An antibody Fv against 1,2-dihydroxynaphthalene dioxygenase

A lysine on a surface loop of the target sits where the antibody's heavy and light chains meet. Beside it lie a hydrophobic patch, an arginine and several acidic side chains. The target is the VOC domain of 1,2-dihydroxynaphthalene dioxygenase from Pseudomonas putida. All the structures and binding effects described here are computed, and none is measured.

Target: ELGYMGISVKDPDAWKSFAMNMLGLQVLDEGEKDRFYLRMDYWHHRIVVHHSAEDDLEYLGWRVAGKPEFEALGQKLIDAGYKIRVCDKVEAQERMVLGLMKTEDPGGNPTEIFWG

Starting Fv: VH: QVQLVQSGAEVKKPGSSVKVSCKASGGTSSSIAFHWVRQAPGQGLEWMGIIFLTGGITYYNQRFKGRVTITADESTSTAYMELSSLRSEDTAVYYCARALEKDFVPTGLAVWGQGTLVTVSS VL: DIVMTQTPLSLSVTPGQPASISCRSSQSLVNSNGVNFLHWYLQKPGQSPQLLIYEASNRASGVPDRFSGSGSGTDFTLKISRVEAEDVGVYYCMQDRQYPYTFGQGTKLEIK

The two are predicted to dock like this:
Amino acid sequence: ELGYMGISVKDPDAWKSFAMNMLGLQVLDEGEKDRFYLRMDYWHHRIVVHHSAEDDLEYLGWRVAGKPEFEALGQKLIDAGYKIRVCDKVEAQERMVLGLMKTEDPGGNPTEIFWG
Amino acid sequence: QVQLVQSGAEVKKPGSSVKVSCKASGGTSSSIAFHWVRQAPGQGLEWMGIIFLTGGITYYNQRFKGRVTITADESTSTAYMELSSLRSEDTAVYYCARALEKDFVPTGLAVWGQGTLVTVSS
Amino acid sequence: DIVMTQTPLSLSVTPGQPASISCRSSQSLVNSNGVNFLHWYLQKPGQSPQLLIYEASNRASGVPDRFSGSGSGTDFTLKISRVEAEDVGVYYCMQDRQYPYTFGQGTKLEIK
Repeated sequence: ELGYMGISVKDPDAWKSFAMNMLGLQVLDEGEKDRFYLRMDYWHHRIVVHHSAEDDLEYLGWRVAGKPEFEALGQKLIDAGYKIRVCDKVEAQERMVLGLMKTEDPGGNPTEIFWG
Repeated sequence: QVQLVQSGAEVKKPGSSVKVSCKASGGTSSSIAFHWVRQAPGQGLEWMGIIFLTGGITYYNQRFKGRVTITADESTSTAYMELSSLRSEDTAVYYCARALEKDFVPTGLAVWGQGTLVTVSS
Repeated sequence: DIVMTQTPLSLSVTPGQPASISCRSSQSLVNSNGVNFLHWYLQKPGQSPQLLIYEASNRASGVPDRFSGSGSGTDFTLKISRVEAEDVGVYYCMQDRQYPYTFGQGTKLEIK
């Protein structure tokens, strides 16, 4: 299940306005330097918006049901030849999840997998 | 700043098993995976496999499948490589290694243990 | 498995002269972000391998700037601008684009 995505934008104020006024999303600005969040359901956020010199898609985050499913998917990915990185608690906390791994999809695009 | 310290040299008979340990110390942990690489005398380097400390996720080079088992103890930051049914051609120095700590996926084998000589002779 | 082919396998160099080592892969090592998963190592006599160049062109910490790497995709080169006595050993390229990781055969560098 797609859980979140990270994007980068040149104009954060324009994006906040567009998200709120055109798309009807809730903007969560927690005072963090160079980022804010967009919420569309009961989860903390679905989109992490980073201030950057470029407009781009940075990463996609995919939810699995729990720790056993997370470990099974990790093993499945590595068995298929994909590189993975199982992240520590600090990195998982930055995504507000309990477990996090990073990999690349077949096209080389940054992909995150999480539970919690 | 991260150091990998391996267990000492071993002499083994054909048909037996060996278990080599690799303990990580120092530095800050952002990568929790260990790689194993071996080198027979006068030969090149051969990657054997990887384990992630969390979840016990592993991959074994097909050349060793069925004979190699890589395990880990997260609480001690220690990985183990066990090679069974030893043959004389398994005589080699066995290294553990860790990749560079990078944001997305790890790249390169930047930190190497001192190596463990395993000699298989009758 | 990705096959890594190094040339030459042996190299004898007069001190102060340049050296060049080629590494070719059977499959592309570059991802969609332009990162090449190709690394160079030096194994000095009696020592563990040490990382020299990562991602084709970046020097590892503490590596002298006389070492440089170049190339992309399937064709890569390690250059030493001025060989010194301490540079003797065996040089390996390695790919970590996909499992299993694979090394080139090694290039033994000797001083003439």

Numbering runs sequentially along each chain and follows no antibody scheme. Antibody residues are always labelled heavy or light, and all others belong to the target.

At the start, the lysine, K83, forms a salt bridge with light D96. Heavy F52, heavy T54 and heavy I57 in CDR-H2 cover the hydrophobic patch of I78, I84 and V86. CDR-H3 runs past K83 and R85 and sets heavy F104 against the target's strands, while CDR-L1 reaches E104, G107 and G108. Each mutant is made from the current lead and compared with it, beginning with this Fv.

Mutant 1. Light F37K, in CDR-L1, leaves predicted affinity about the same. The phenylalanine only grazes K83 and E104, so there may be little to lose by removing it. The mutant cannot be placed reliably, and whether the new lysine reaches E104 remains open. The starting Fv stays the lead.

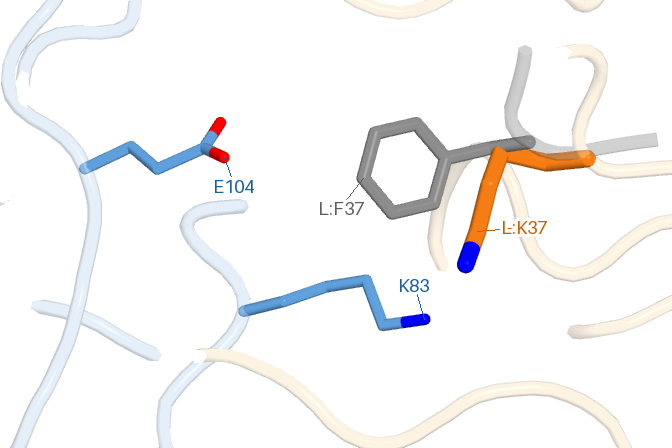
Light F37K beside target K83 and E104, with the old side chain gray, the new one orange and target residues blue. Only one of the repeated predictions is pictured each time, with dashes for its possible hydrogen bonds; some don't hold up in repeat predictions, and the text doesn't count them.

Mutant 2. Light Y99R, in CDR-L3, is predicted to weaken binding. The tyrosine lies against I78, G81, Y82 and K83. Arginine gives up the aromatic surface and could bring a positive charge close to K83. Either might explain the loss, though the new pose is too uncertain to tell. The change is dropped.

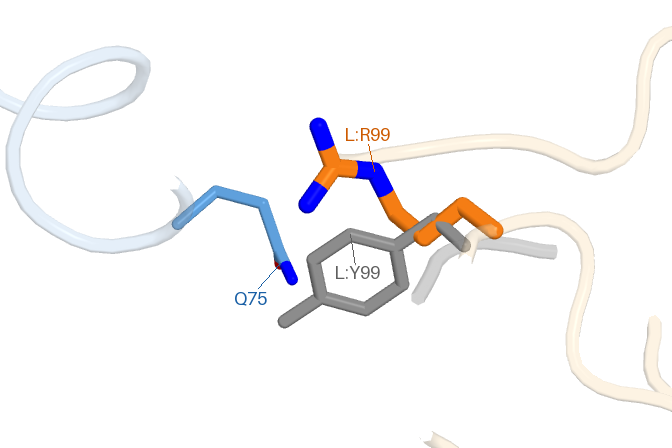
Light Y99R with target Q75, the old binder superimposed on the new pose.

Mutant 3. Heavy I57T, heavy P106V and light Y99R together decrease predicted affinity. In the current lead, heavy I57 nestles among G74, Q75, I78 and I84, where a smaller, more polar threonine would probably fit less well. Heavy P106, in CDR-H3, rests against R85 and makes a backbone hydrogen bond to K83. The mutant has no dependable pose, and since light Y99R is unfavorable alone, the result says little about the other two changes. None is kept.

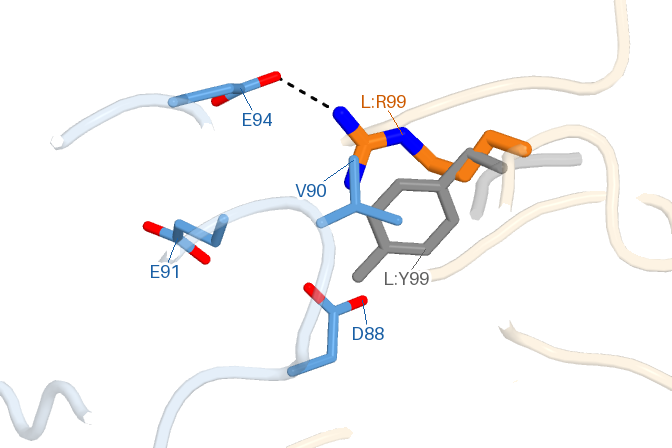
Light Y99R with target D88, V90, E91 and E94, the old binder overlaid on the new pose.

Mutant 4. Heavy P106V alone is predicted to be harmless, with no real gain. Valine loses the proline's contacts with K83 and R85 and makes no lasting ones of its own. Meanwhile heavy F104 shifts onto K83, I84 and R85, leaving target K102 and P110 and losing its backbone hydrogen bond to R85. The loop appears to trade one arrangement for another of similar worth. The lead is unchanged.

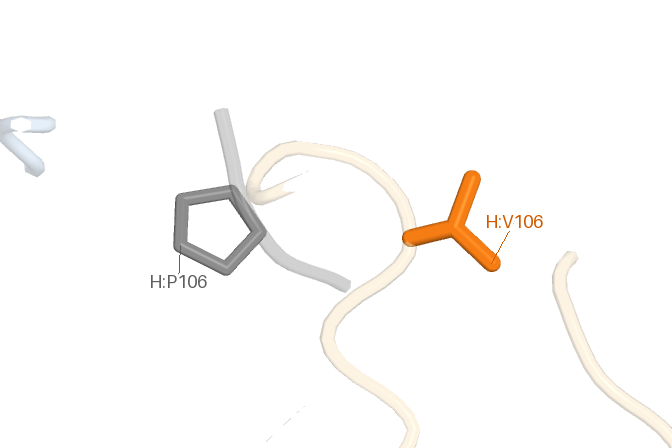
Heavy P106V, the old binder superimposed on the new pose, with no target residue near enough to draw.

Mutant 5. With heavy G55R, in CDR-H2, the Fv is less likely to bind, by the model. The glycine just brushes E71, so an arginine might seem well placed for a salt bridge, but no reliable pose emerges to support one. The loop may need glycine's backbone freedom or lack room for a long side chain. Glycine stays.

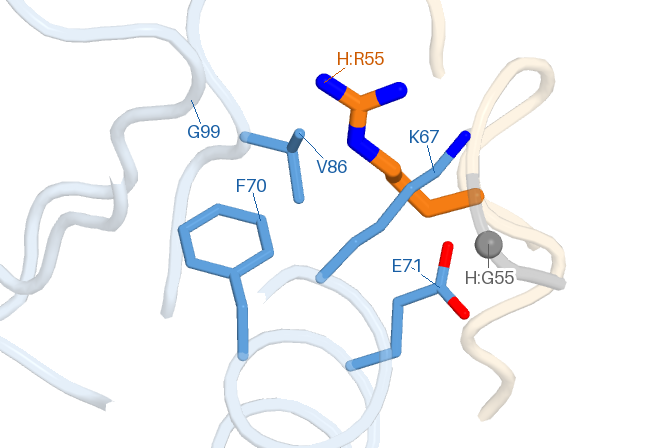
Heavy G55R with target K67, F70, E71, V86 and G99.

Mutant 6. Heavy T54I, next door in CDR-H2, slightly increases predicted affinity. Threonine touches V86, while isoleucine keeps that contact and extends to D88. Replacing a hydroxyl with more hydrocarbon plausibly suits the valine. Elsewhere, heavy F104 gains contact with E104 and light F37 with K83, but heavy V105 leaves K83, and the backbone hydrogen bonds from heavy F104 to R85 and heavy P106 to K83 disappear. These trades may be why the gain is small. This mutant becomes the current lead.

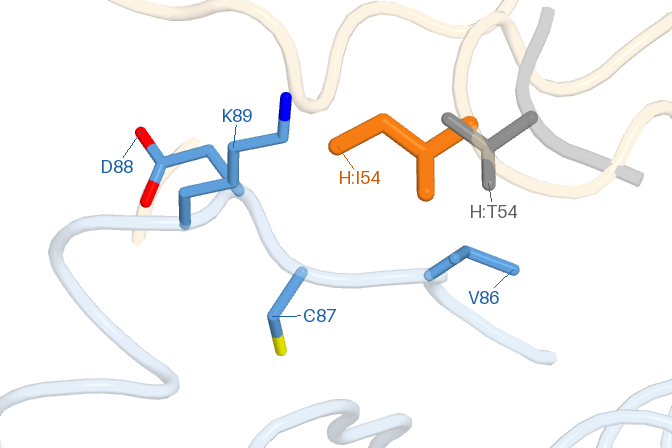
Heavy T54I with target V86, C87, D88 and K89.

Mutant 7. The combination of heavy S29D, light S32K and light Y99R is predicted to bind far worse. Both serines are peripheral in the current lead, heavy S29 in CDR-H1 skimming D88 and light S32 in CDR-L1 skimming G107 and G108. The new aspartate could repel D88, adding to the loss of the tyrosine ring from I78, Y82 and K83. The pose is unreliable, however, and the cost cannot be divided among the changes. All are discarded.

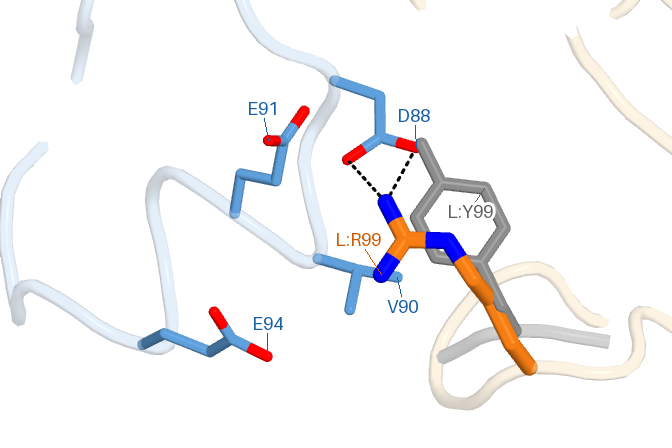
Light Y99R with target D88, V90, E91 and E94, the old binder superimposed on the new pose.

Mutant 8. Heavy F104Y, in CDR-H3, makes no appreciable difference to predicted affinity. The phenylalanine contacts target K83, K102, T103 and E104. Tyrosine lies instead against target Y59, K102, P110 and E112, and hydrogen-bonds to E112. Heavy V105 takes over K83, T103 and E104, while heavy F52 loses touch with R85. The new bond may only repay the cost of taking water away from a hydroxyl and a carboxylate. The current lead stands.

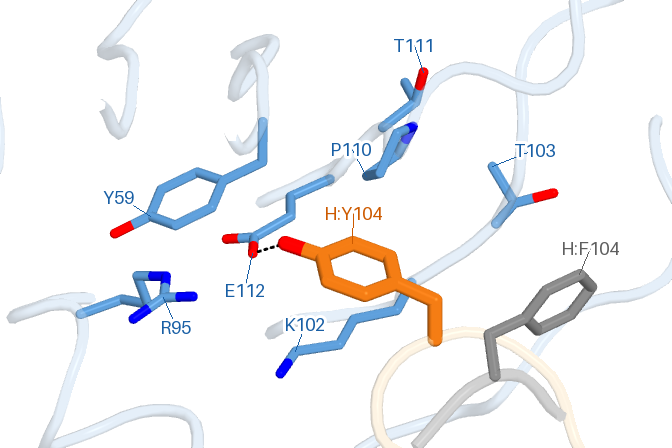
Heavy F104Y with target Y59, K102, P110, E112 and their neighbours.

Mutant 9. Heavy S31I, light N33L and light D96Y are together predicted to be very harmful. Each replaces a small polar side chain with a more hydrophobic one. In the current lead, heavy S31 in CDR-H1 only just reaches R85, light N33 in CDR-L1 hydrogen-bonds to the G108 backbone, and light D96 in CDR-L3 pairs with K83. Losing that salt bridge is a reasonable suspect, but this mutant does not isolate it and gives no trustworthy structure. The changes are not kept.

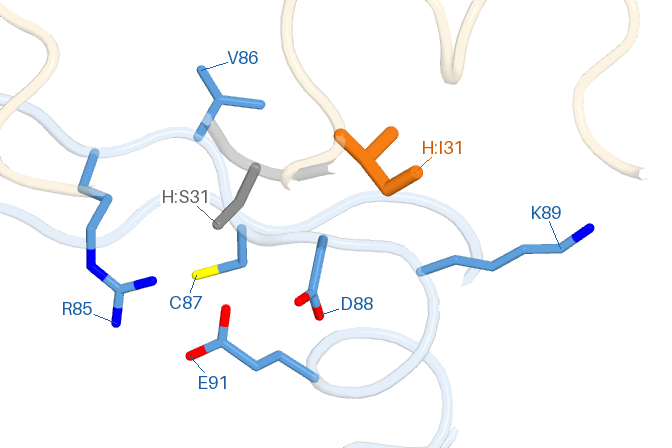
Heavy S31I with target R85, V86, C87, D88, K89 and E91.

Mutant 10. Heavy F52H, heavy L100I and heavy F104Y together are predicted to strengthen binding. Heavy F52 lies against I78, I84, R85 and V86. Histidine keeps a ring on I84 and V86 and adds a hydrogen bond to the I84 backbone, which a phenyl ring cannot make. Heavy position 100, in CDR-H3, has no persistent target contact with either side chain, and heavy Y104 again bonds to E112. Elsewhere, heavy S31 gains hydrogen bonds to R85 and the V86 backbone, and heavy V105 returns to K83, while light N31 loses its bond to E104 and light F37 eases off K83. The tyrosine alone is neutral, so the gain presumably involves at least one of the other changes, possibly in concert with it. All three pass into the new lead.

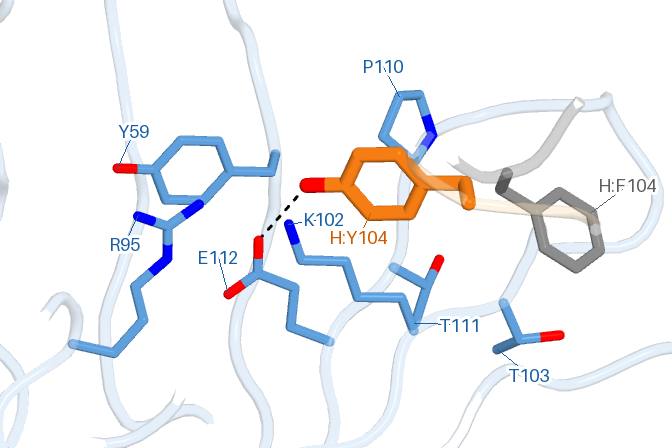
Heavy F104Y with target Y59, R95, K102, T103, P110, T111 and E112.

Mutant 11. Light F37L is predicted to be slightly helpful. Leucine, like phenylalanine, makes only glancing contact with K83, so the direct contacts do not explain the gain. The effect may come through small shifts in the loops. Heavy P106 moves from R85 to K83, and light S32 now rests on G107, switching its hydrogen bond from that residue's backbone to the backbone of target P106. The leucine joins the current lead.

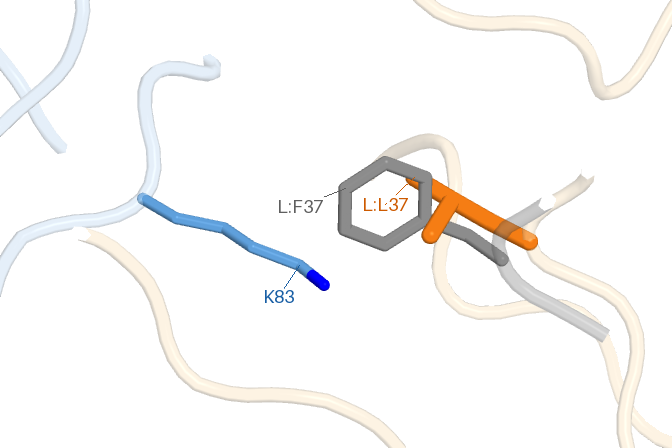
Light F37L with target K83.

Mutant 12. Heavy S30Y, in CDR-H1, is predicted to bind about as well as the current lead. This position hydrogen-bonds to D88 through its backbone, which tyrosine does just as serine does, and the ring finds no partner. Light Y99 gains contact with G81 as heavy P106 loses its packing against K83. Serine is retained.

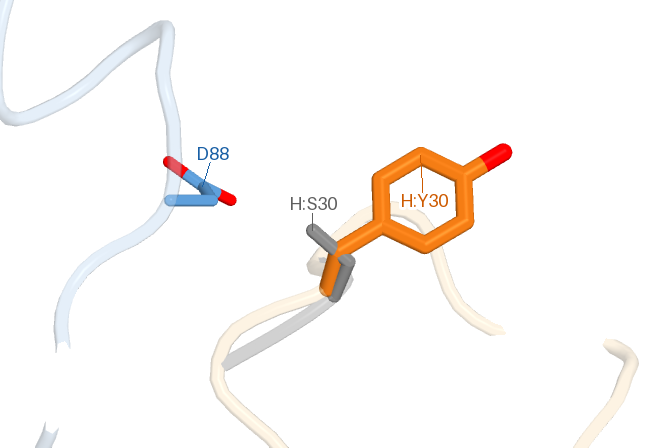
Heavy S30Y with target D88.

Mutant 13. With light D96F, predicted affinity decreases sharply. Aspartate lies against K83 and holds it by both a salt bridge and a backbone hydrogen bond, whereas phenylalanine keeps only the backbone bond. Farther off, heavy D103 loses its salt bridge to R85, although it also escapes the like charge of E91. As a single change, this argues that the carboxylate facing K83 matters greatly, and it supports the suspicion raised by mutant 9. Aspartate stays.

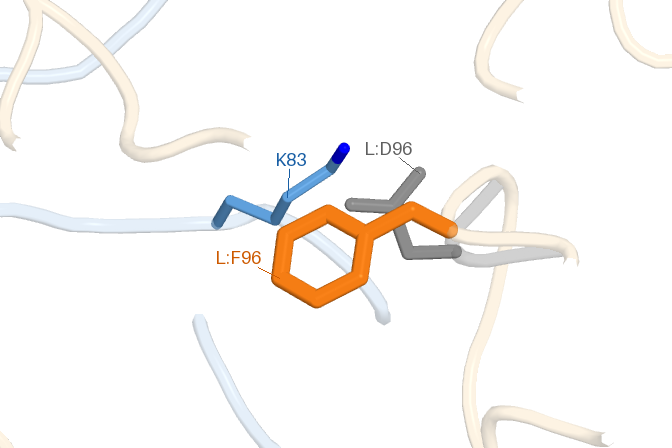
Light D96F with target K83.

Mutant 14. Heavy S31K is predicted to bind worse. The serine fits against C87 and hydrogen-bonds to R85 and the V86 backbone. Lysine gives these up to stretch past D88 into a salt bridge with E91, bringing its charge close to R85. Heavy E101 likewise gains a bridge to R85 at the price of approaching E91, and heavy S29 and heavy I54 both lose hold of D88. In this patch of mixed charge, new ion pairs seem not to repay the repulsion and the lost hydrogen bonds. The change is rejected.

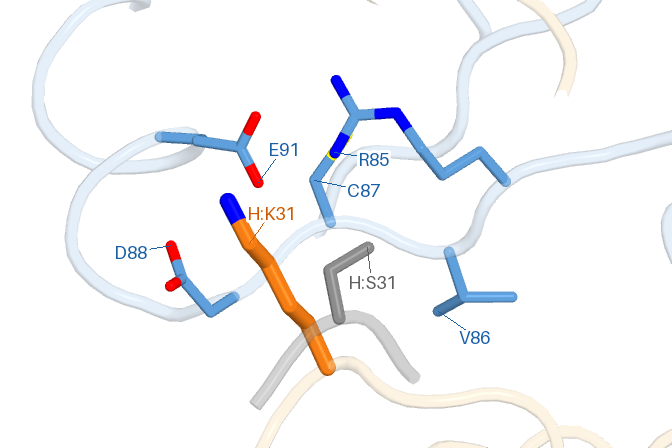
Heavy S31K with target R85, V86, C87, D88 and E91.

Mutant 15. Light N31L, in CDR-L1, is predicted to be harmful. The asparagine has only marginal contact with E104 in the current lead, and the same is true of leucine, so the direct contacts offer no explanation. A nonpolar group may sit poorly beside the carboxylate, or it may disturb the loop: the contacts that light S32 and heavy P106 gain in mutant 11 are lost here. The lead keeps its asparagine.

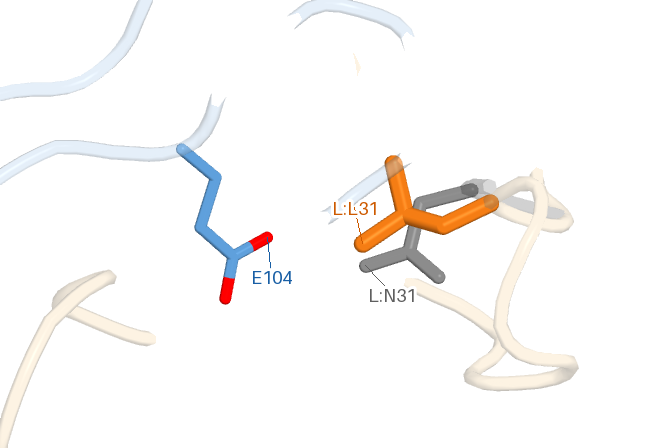
Light N31L with target E104.

Mutant 16. Light N33K leaves predicted binding essentially unchanged. Lysine still lies against G108 but lacks the asparagine's hydrogen bond to its backbone. Light S32 picks up bonds to the backbones of G107 and G108, which may compensate. The change is not carried forward.

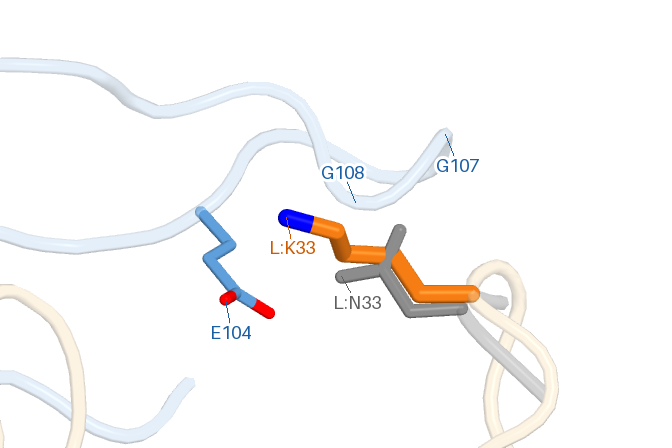
Light N33K with target E104, G107 and G108.

The best design overall is mutant 11, which carries heavy F52H, heavy T54I, heavy L100I, heavy F104Y and light F37L. It is predicted to bind far better than the starting Fv, and its interface is modelled with moderate confidence.

Final Fv: VH: QVQLVQSGAEVKKPGSSVKVSCKASGGTSSSIAFHWVRQAPGQGLEWMGIIHLIGGITYYNQRFKGRVTITADESTSTAYMELSSLRSEDTAVYYCARAIEKDYVPTGLAVWGQGTLVTVSS VL: DIVMTQTPLSLSVTPGQPASISCRSSQSLVNSNGVNLLHWYLQKPGQSPQLLIYEASNRASGVPDRFSGSGSGTDFTLKISRVEAEDVGVYYCMQDRQYPYTFGQGTKLEIK

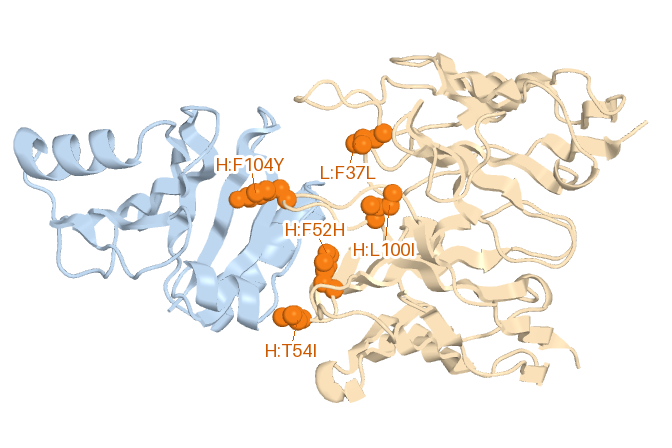
The whole final complex, with the target pale blue, the binder pale orange and the side chains that differ from the start as orange spheres.

The predictions most clearly favor an aspartate at light 96 to pair with K83. Along the same target loop they favor compact side chains that can hydrogen-bond to exposed backbone: serine at heavy 31 and, on the evidence of a combined change only, histidine at heavy 52. The patch of I78, I84 and V86 appears to suit hydrophobic cover, supplied by isoleucines at heavy 54 and heavy 57 and tyrosine at light 99. In CDR-H3, heavy D103 pairs with target R85 and K102, and either phenylalanine or tyrosine at heavy 104 serves against the strands. Leucine has a slight edge at light 37, while heavy 30, heavy 106 and light 33 tolerate the replacements tried.

The predictions disfavor removing the charge that faces K83, putting arginine at light 99 or heavy 55, putting lysine at heavy 31 beside R85, and replacing the polar asparagine at light 31 with leucine.